# Designing an antibody Fv against human COA8

The target is human cytochrome c oxidase assembly factor 8 (COA8): APERGAERRDTAPSGVSRFCPPRKSCHDWIGPPDKYSNLRPVHFYIPENESPLEQKLRKLRQETQEWNQQFWANQNLTFSKEKEEFIHSRLKTKGLGLRTESGQKATLNAEEMADFYKEFLSKNFQKHMYYNRDWYKRNFAITFFMGKVALERIWNKLKQKQKKRSN

The starting Fv, numbered sequentially along each chain: VH: EVQLVESGGGLVQPGRSLRLSCAASGFTFSSYGMNWVRQAPGKGLEWVSYISHSGGSTSYADSVQGRFTISRDNGKNSLYLQMNSLRAEDTALYFCAKDTEYGSWSFDYWGQGTMVTVSS VL: QSELTQPRSVSGSPGQSVTISCTGTSSNIGAGYDVHWYQQHPGKAPKLLISDNSNRPSGVPDRFSGSKSGNTASLTISGLQAEDEADYYCQSYDSSLDAYVFGTGTDVTVL

The predicted pose of the binder on its target:
């Protein structure tokens, strides 16, 4: 394994938005939750002697992280918008305003909100099916490249051992 | 069926600007990185620029760094190349090229290209 | 601006085998980066022929094969046919340039 390769991760404290990984860290670094997706980004360590396979794996992991964050940021926004639309529609049907006398947003009871959650899941079923398929494809590819990197590291150790003996 | 159609080429004077477009269809555009590759008349292929699937990462050949800007609009399935401060050596057929699926740094589908001629 | 070196031209008779070399440096092929091959007929866009040194995409005839050793990759066309007359380019990644790099191109002529 590379002298500066990192197999474990350091996790940034929750709620710290300006936290930066140490410059000499030899590990991948987990940052605070992203504001929109609520996912923790991984800050990938780049070793000085990164092999082509290691580089491919790192970039694939980075791209998958960006894809996943984008999906959930979009879903969280859609959920919020459709929830407000649902509440507004049901309050209008009841002849009620959007705000109480105290100025707070009017809400629906749990049974009424259960209808929203059921509708939202049903409406977004196909989108989540495609997301799940792509998620498995991406993670299978990542696992495949992790295996190739592991074999490369073993092979390099054996070649170095053979060279030293034959010299 | 994957299709990439470039447009926006033409004759332009040195120092001027031109914007190339590439319309994509037949695949999930937002899942793949995209590239521009050019070919001067009678010459070989030269990679120009790359943009990641989200648009969050870009890179450029040294010969165009600071003058060209790659961008994409995933909502319109479109890739763009803004070419500023054009020079005679930028004269070429410009291809739009799709990254191969996961883990390969190769270009599996190409458009037919749009010709850019920089001449006074 | 580093380019991978290919012979300018290669020729063969129908049914013969031809091999196109692609030689790089320690910052691209020699560093272990994969090599890919493209076929380009006159007036047409390039077509991916071989990826990841030796993988043949669907629809590419099995007479095309690729290999890599050290700083050099090779494309072999077994059983050369008239439609194989085209330009062939190798491509890799160069870590010192942080860029994709193409070979100089090889004109294959069928005699």
């Amino acid at each position: 394994a590379p002298e500066r390769g990192a197999e474990r991760r350091d996790t940034a404290p929750s709620g710290v938005s300006r936290f930066c990984p140490p410059r000499k860290s030899c590990h991948d670094w987990i940052g605070p939750p992203d504001k929109y997706s609520n996912l923790r980004p991984v800050h990938f360590y780049i070793p000085e002697n990164e092999s082509p396979l290691e580089q491919k794996l790192r970039k694939l992991r980075q791209e998958t992280q960006e894809w996943n964050q984008q999906f959930w940021a979009n879903q969280n926004l859609t959920f919020s918008k459709e929830k407000e639309e649902f509440i507004h529609s049901r309050l209008k049907t009841k002849g009620l305003g959007l705000r109480t006398e105290s100025g707070q947003k009017a809400t629906l009871n749990a049974e009424e909100m259960a209808d929203f959650y059921k509708e939202f899941l049903s409406k977004n079923f196909q989108k989540h099916m495609y997301y799940n398929r792509d998620w498995y494809k991406r993670n299978f590819a990542i696992t495949f490249f992790m295996g190739k990197v592991a074999l490369e590291r073993i092979w390099n150790k054996l070649k170095q051992k053979q060279k030293k003996r034959s010299n | 069926e994957v299709q990439l159609v470039e447009s926006g080429g033409g004759l332009v004077q040195p120092g001027r600007s031109l914007r190339l477009s590439c319309a994509a269809s037949g695949f999930t555009f937002s899942s793949y990185g995209m590239n521009w590759v050019r070919q001067a008349p009678g010459k070989g292929l030269e990679w120009v620029s790359y943009i990641s699937h989200s648009g969050g990462s870009t890179s450029y050949a040294d010969s165009v760094q600071g003058r060209f800007t790659i961008s994409r609009d995933n909502g319109k399935n479109s890739l763009y190349l803004q070419m500023n401060s054009l020079r005679a050596e930028d004269t070429a057929l410009y291809f739009c090229a799709k990254d191969t699926e996961y883990g390969s740094w190769s270009f599996d589908y190409w458009g037919q290209g749009t010709m850019v001629t920089v001449s006074s | 601006q580093s380019e991978l070196t290919q012979p300018r031209s290669v020729s063969g008779s129908p049914g013969q085998s031809v091999t196109i070399s692609c030689t790089g440096t320690s910052s691209n092929i020699g560093a272990g980066y994969d090599v890919h091959w493209y076929q380009q007929h006159p007036g047409k866009a390039p077509k991916l022929l071989i990826s990841d040194n030796s993988n043949r995409p669907s629809g590419v005839p099995d007479r095309f094969s690729g290999s890599k050793s050290g700083n050099t990759a090779s494309l072999t066309i077994s059983g050369l046919q008239a439609e194989d007359e085209a330009d062939y380019y190798c491509q890799s990644y160069d870590s010192s340039l942080d860029a994709y790099v193409f070979g100089t191109g090889t004109d294959v002529t069928v005699l």

All structures and binding effects described here are computed predictions, not measurements.

## Candidate 1

VH p.His53Thr replaces a histidine resting against target Glu63 and Trp67. The modelled interface improves, and this becomes the reference. Threonine makes little contact, but VH Ser54 and Asn74 now reach target Gln70, suggesting that a smaller residue lets its neighbours settle closer.

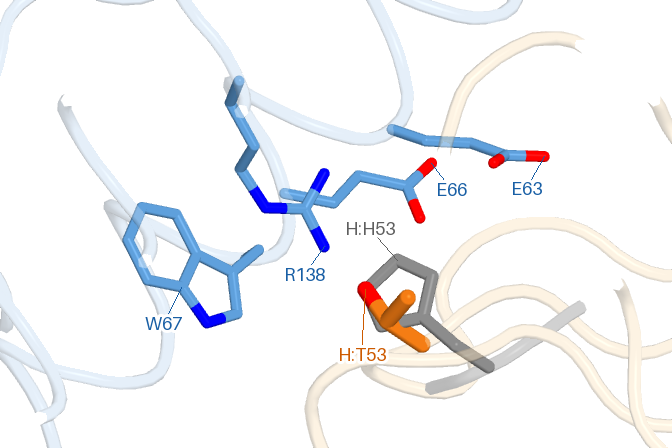
VH p.His53Thr (old side chain gray, new orange) with target Glu63, Glu66, Trp67 and Arg138 (blue). Here and below, any dashes link polar atoms that lie close in one sampled model; some don't hold up in repeat predictions, and the text doesn't count them.

## Candidate 2

VH p.Ser52Arg replaces a serine hydrogen-bonded to target Glu66, while VH p.Tyr102Ala removes a ring lying against target Lys137 and Arg138. The pair is predicted to weaken binding greatly and is dropped. No reliable binding geometry emerges; crowding by arginine, loss of the ring, or both could be responsible.

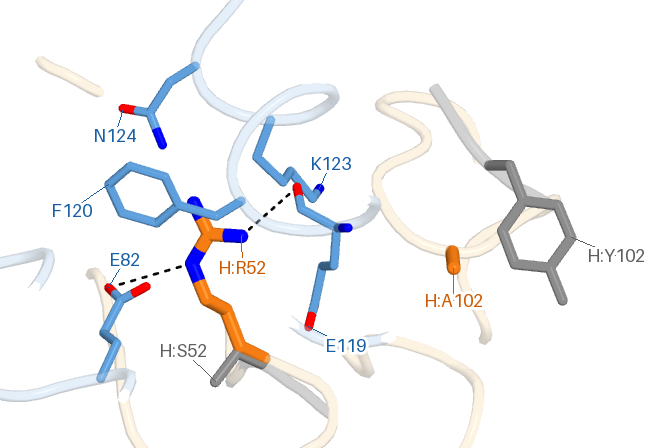
VH p.Ser52Arg and p.Tyr102Ala, old binder overlaid on the new pose, with target Glu82, Glu119, Phe120, Lys123 and Asn124.

## Candidate 3

VH p.Thr53Ser alters a residue grazing target Glu63, Trp67, Gln70 and Arg138, and VL p.Gly32Asp one grazing target Pro52. The modelled interaction gets slightly stronger, so both stay. VH Ser53 hydrogen-bonds to target Arg138 and VH Ser57 to target Glu66, which may explain the gain. VL Asp32 remains peripheral.

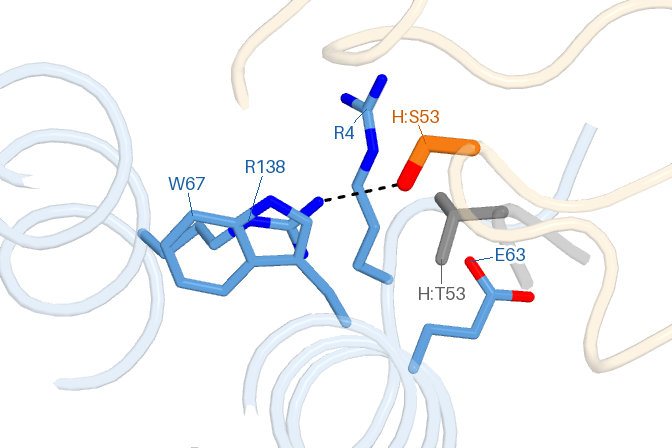
VH p.Thr53Ser with target Arg4, Glu63, Trp67 and Arg138.

## Candidate 4

VH p.Ser57Glu changes that partner of target Glu66, and VL p.Asp32Glu lengthens the side chain near target Pro52. This is a poorer predicted binder, and the reference stands. Although VH Glu57 hydrogen-bonds to target Gln62, it sits near target Glu66, while VL Glu32 approaches target Glu152. Repulsion between acids is a likely cost.

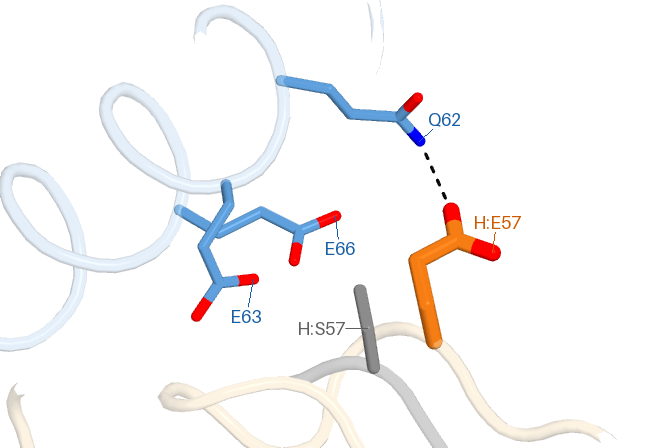
VH p.Ser57Glu with target Gln62, Glu63 and Glu66.

## Candidate 5

VH p.Thr28Asp replaces a hydrogen-bond partner of target Arg133. Alongside it, VL p.Tyr33Met replaces a tyrosine that leans on target Pro52 and hydrogen-bonds to target Gln55. The modelled interface deteriorates, and neither is kept. The Fv shifts, with methionine against target Pro52, Leu53 and Lys56 and aspartate near target Asp134. Lost hydrogen bonds and like charges may both contribute.

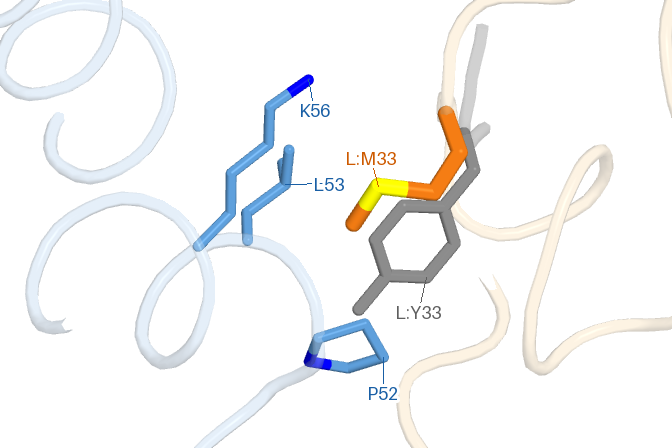
VL p.Tyr33Met, old binder overlaid on the new pose, with target Pro52, Leu53 and Lys56.

## Candidate 6

VH p.Tyr102Trp enlarges a ring that, in the current reference, only brushes target Phe145; VL p.Asp32Gly restores glycine beside target Pro52. By the model, the Fv is slightly more likely to bind, and both carry forward. Tryptophan merely skims target Ala141 and Phe145, so the benefit may come from new hydrogen bonds linking VH Asn74 and the VH Ser54 backbone to target Gln70.

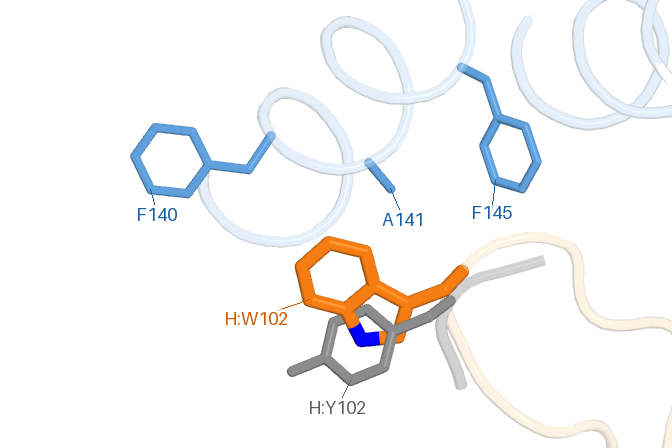
VH p.Tyr102Trp with target Phe140, Ala141 and Phe145.

## Candidate 7

VH p.Thr28Arg puts a positive charge where threonine hydrogen-bonds to target Arg133. Predicted binding is about the same, so threonine stays. Arginine meets target Tyr130 and forms a salt bridge with target Asp134, but hydrogen bonds to target Arg133, Arg138 and Gln70 disappear, plausibly cancelling the gain.

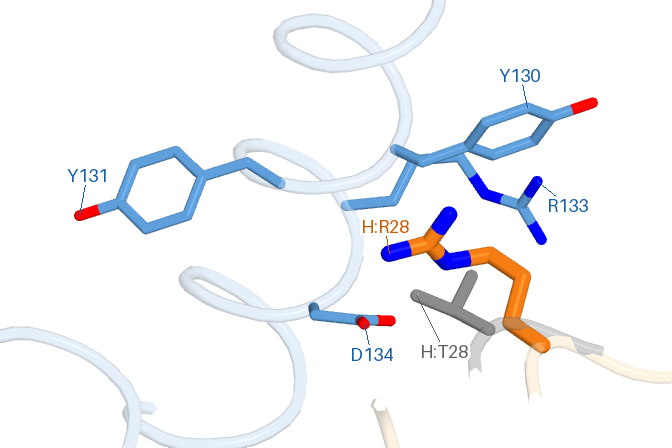
VH p.Thr28Arg with target Tyr130, Tyr131, Arg133 and Asp134.

## Candidate 8

Three VH substitutions come together: p.Thr100Ser, p.Trp102Tyr and p.Ser104Asp. The threonine has no stable contact, the tryptophan skims target Ala141 and Phe145, and the serine grazes target Lys56. The modelled interaction holds roughly level, and none is retained. Tyrosine nestles against target Leu60, Lys137 and Arg138, hydrogen-bonding to the last. Losing the bond between VH Asn74 and target Gln70 may offset this.

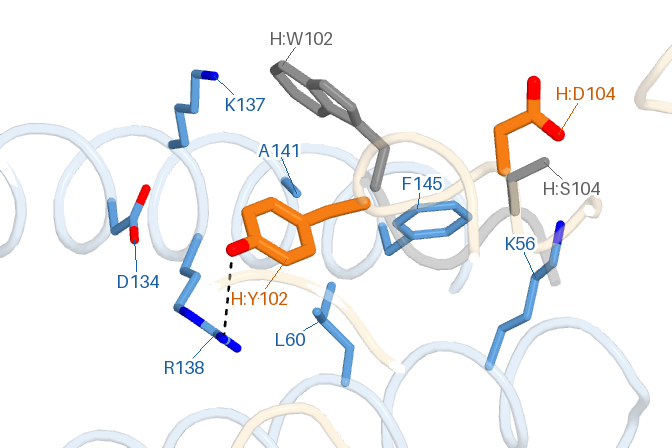
VH p.Trp102Tyr and p.Ser104Asp with target residues including Lys56, Leu60, Lys137 and Arg138.

## Candidate 9

VH p.Ser59Glu adds an acid where serine has no lasting target contact. Predicted binding hardly moves, leaving the reference in place. Glutamate only just reaches target Lys59, perhaps too loosely for the opposite charges to matter.

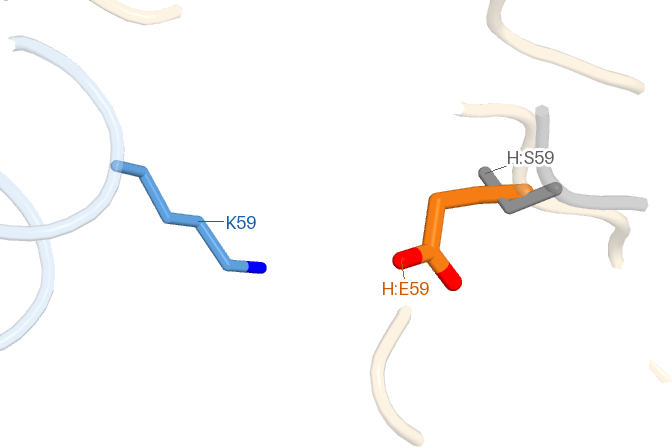
VH p.Ser59Glu with target Lys59.

## Candidate 10

VH p.Ser59Glu returns at that unengaged serine, now with VH p.Trp102Phe at the ring skimming target Ala141 and Phe145. The result is a better predicted binder and the new reference. Phenylalanine lies against target Lys137 and Arg138, whose long side chains offer both hydrocarbon surface and positive charge to a ring. Since glutamate alone changes little, phenylalanine probably drives the gain, though the two may cooperate.

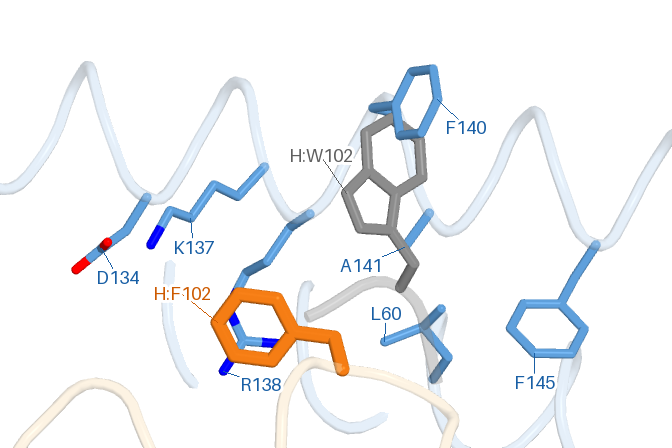
VH p.Trp102Phe with target residues including Lys137, Arg138, Ala141 and Phe145.

## Candidate 11

VH p.Phe102Ser takes that ring away from target Lys137 and Arg138, while VH p.Thr100Tyr and VL p.Gly30Glu change residues without stable contacts. The modelled interface deteriorates sharply, and the set is discarded. The Fv cannot be placed with confidence. As in candidate 2, the missing aromatic is a suspect, but it is not the only change.

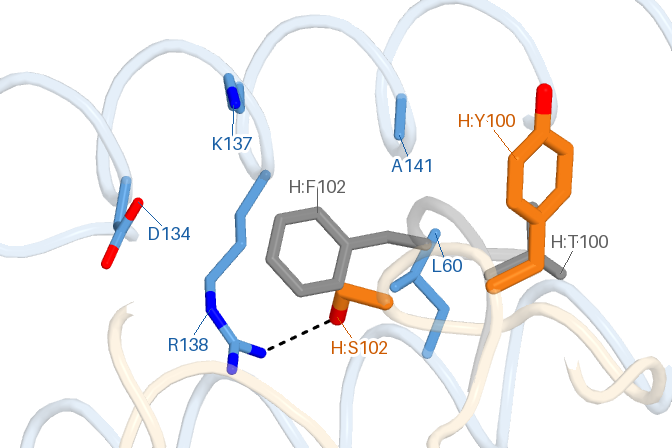
VH p.Phe102Ser and p.Thr100Tyr with target Leu60, Asp134, Lys137, Arg138 and Ala141.

## Candidate 12

VH p.Glu59Ser, p.Glu101Tyr and p.Phe102Tyr respectively replace an acid near target Lys59, an acid salt-bridged to target Lys137, and the ring against target Lys137 and Arg138. The modelled interaction gets weaker, so the reference holds. VH Tyr101 only brushes target Lys137, and VH Tyr102 rests on that lysine alone. Removing two acids near lysines and reducing ring contact could each hurt.

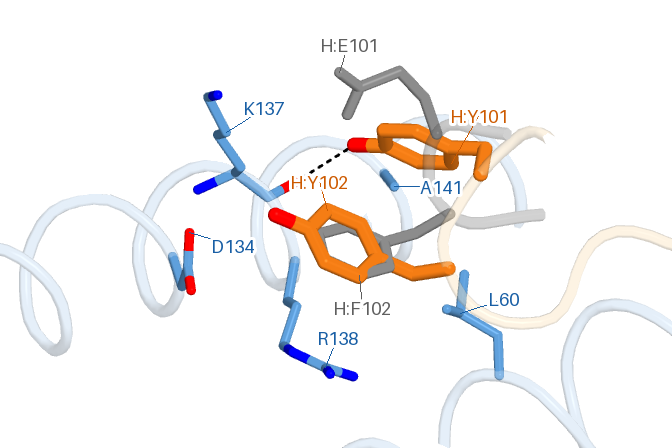
VH p.Phe102Tyr and p.Glu101Tyr with target Leu60, Asp134, Lys137, Arg138 and Ala141.

## Candidate 13

VH p.Thr100Tyr joins VL p.Gly30Glu, p.Asn55Glu and p.Tyr100His, all at positions lacking persistent target contact. Together they are predicted to strengthen binding, and all four are adopted.

None of the new residues engages the target steadily. VH Tyr50 gains packing with target Glu63 and VH Phe102 with target Asp134, yet VH Glu101 loses its salt bridge and VH Gly103 its backbone bond to target Lys56. The contacts do not clearly explain the gain. Because two of these substitutions also appear in candidate 11, VH Ser102 looks like the main problem there.

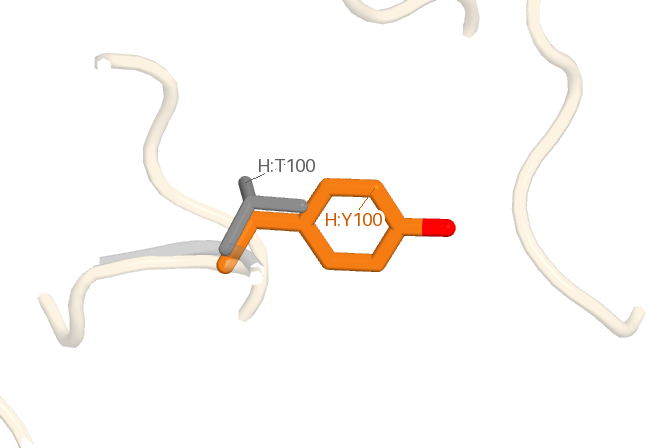
VH p.Thr100Tyr, with no target residue close enough to draw.

## Candidate 14

VL p.Tyr33Ile exchanges the tyrosine touching target Pro52 and Gln55 for a branched hydrocarbon. The model makes this Fv slightly less likely to bind, and tyrosine stays. Isoleucine contacts target Pro52 and Leu53 in a shifted pose. Like methionine earlier, it loses the hydrogen bond to target Gln55, suggesting that tyrosine helps position the Fv.

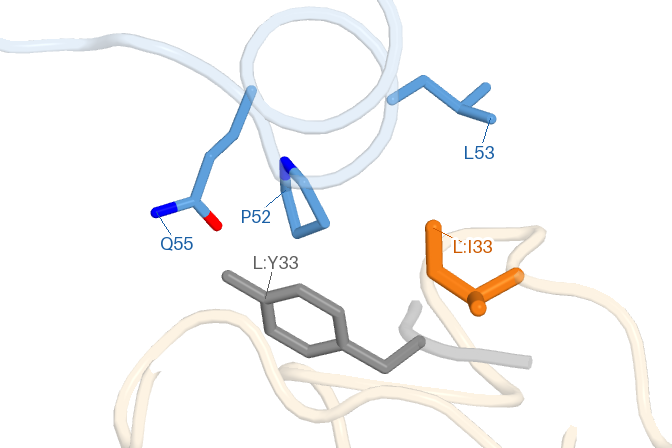
VL p.Tyr33Ile with target Pro52, Leu53 and Gln55.

## Candidate 15

VH p.Asp99Gln and VL p.Glu55Asp alter two residues with no consistent target partner. Predicted binding is essentially unchanged, and neither is kept. Both replacements also stay unengaged, which probably explains the indifference, although VH Trp105 loses its packing with target Lys59.

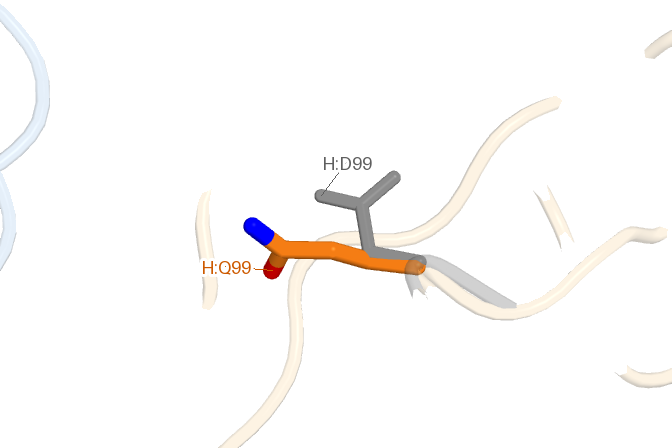
VH p.Asp99Gln, with no target residue near enough to show.

## Candidate 16

VH p.Ser31Leu replaces a serine that hydrogen-bonds to target Asp134 and, through its backbone, to target Arg138. The candidate is a poorer predicted binder and is set aside. Leucine presses against target Asp134 but makes neither bond, and VH Thr28 and Asn74 lose theirs too. A bulky nonpolar group seems ill suited to this charged patch.

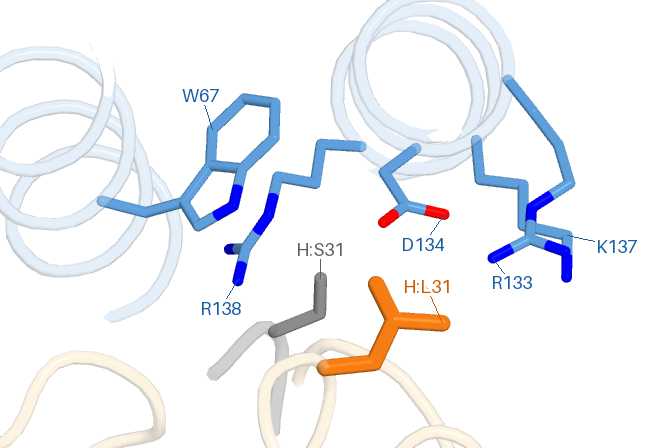
VH p.Ser31Leu with target Trp67, Arg133, Asp134, Lys137 and Arg138.

## What COA8 wants from a binder

Candidate 13 is the best overall, a far better predicted binder than the start, with a confidently modelled interface. It carries VH p.His53Ser, p.Ser59Glu, p.Thr100Tyr and p.Tyr102Phe, plus VL p.Gly30Glu, p.Asn55Glu and p.Tyr100His.

Its sequence: VH: EVQLVESGGGLVQPGRSLRLSCAASGFTFSSYGMNWVRQAPGKGLEWVSYISSSGGSTEYADSVQGRFTISRDNGKNSLYLQMNSLRAEDTALYFCAKDYEFGSWSFDYWGQGTMVTVSS VL: QSELTQPRSVSGSPGQSVTISCTGTSSNIEAGYDVHWYQQHPGKAPKLLISDNSERPSGVPDRFSGSKSGNTASLTISGLQAEDEADYYCQSYDSSLDAHVFGTGTDVTVL

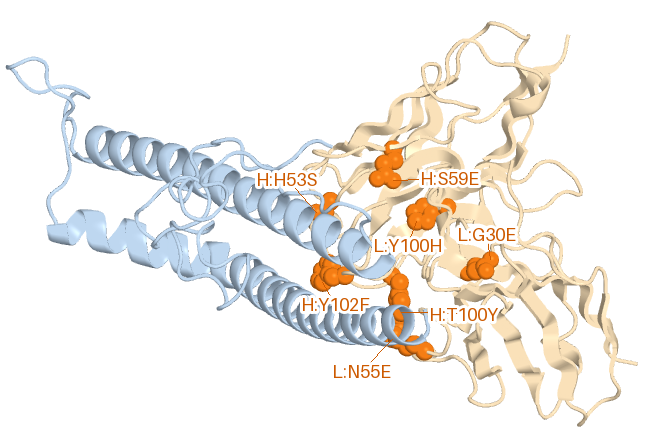
The final complex, target pale blue and binder pale orange, with side chains that differ from the start as orange spheres.

On this charged helical surface, the predictions favor aromatic rings among small hydrogen-bonding residues. Phenylalanine is preferred at VH 102, against target Asp134, Lys137 and Arg138, and tyrosine at VL 33, against target Pro52 and Gln55. VH Trp105 covers target Gln55, Lys56 and Lys59, and VH Tyr50 meets target Glu63, though neither is varied here.

Small hydroxyl-bearing side chains suit VH 28, 31 and 53, which bond to target Arg133, Asp134 and Arg138, while VH Ser54 and Asn74 hold target Gln70. Acids fit opposite lysines: in the final model, VH Glu59 pairs with target Lys59 and VL Asp34 with target Lys56.

The predictions disfavor leucine at VH 31 and aliphatic replacements at VL 33. On the less direct evidence of combined substitutions, they also argue against a small residue at VH 102 and acids near target Glu66, Asp134 or Glu152.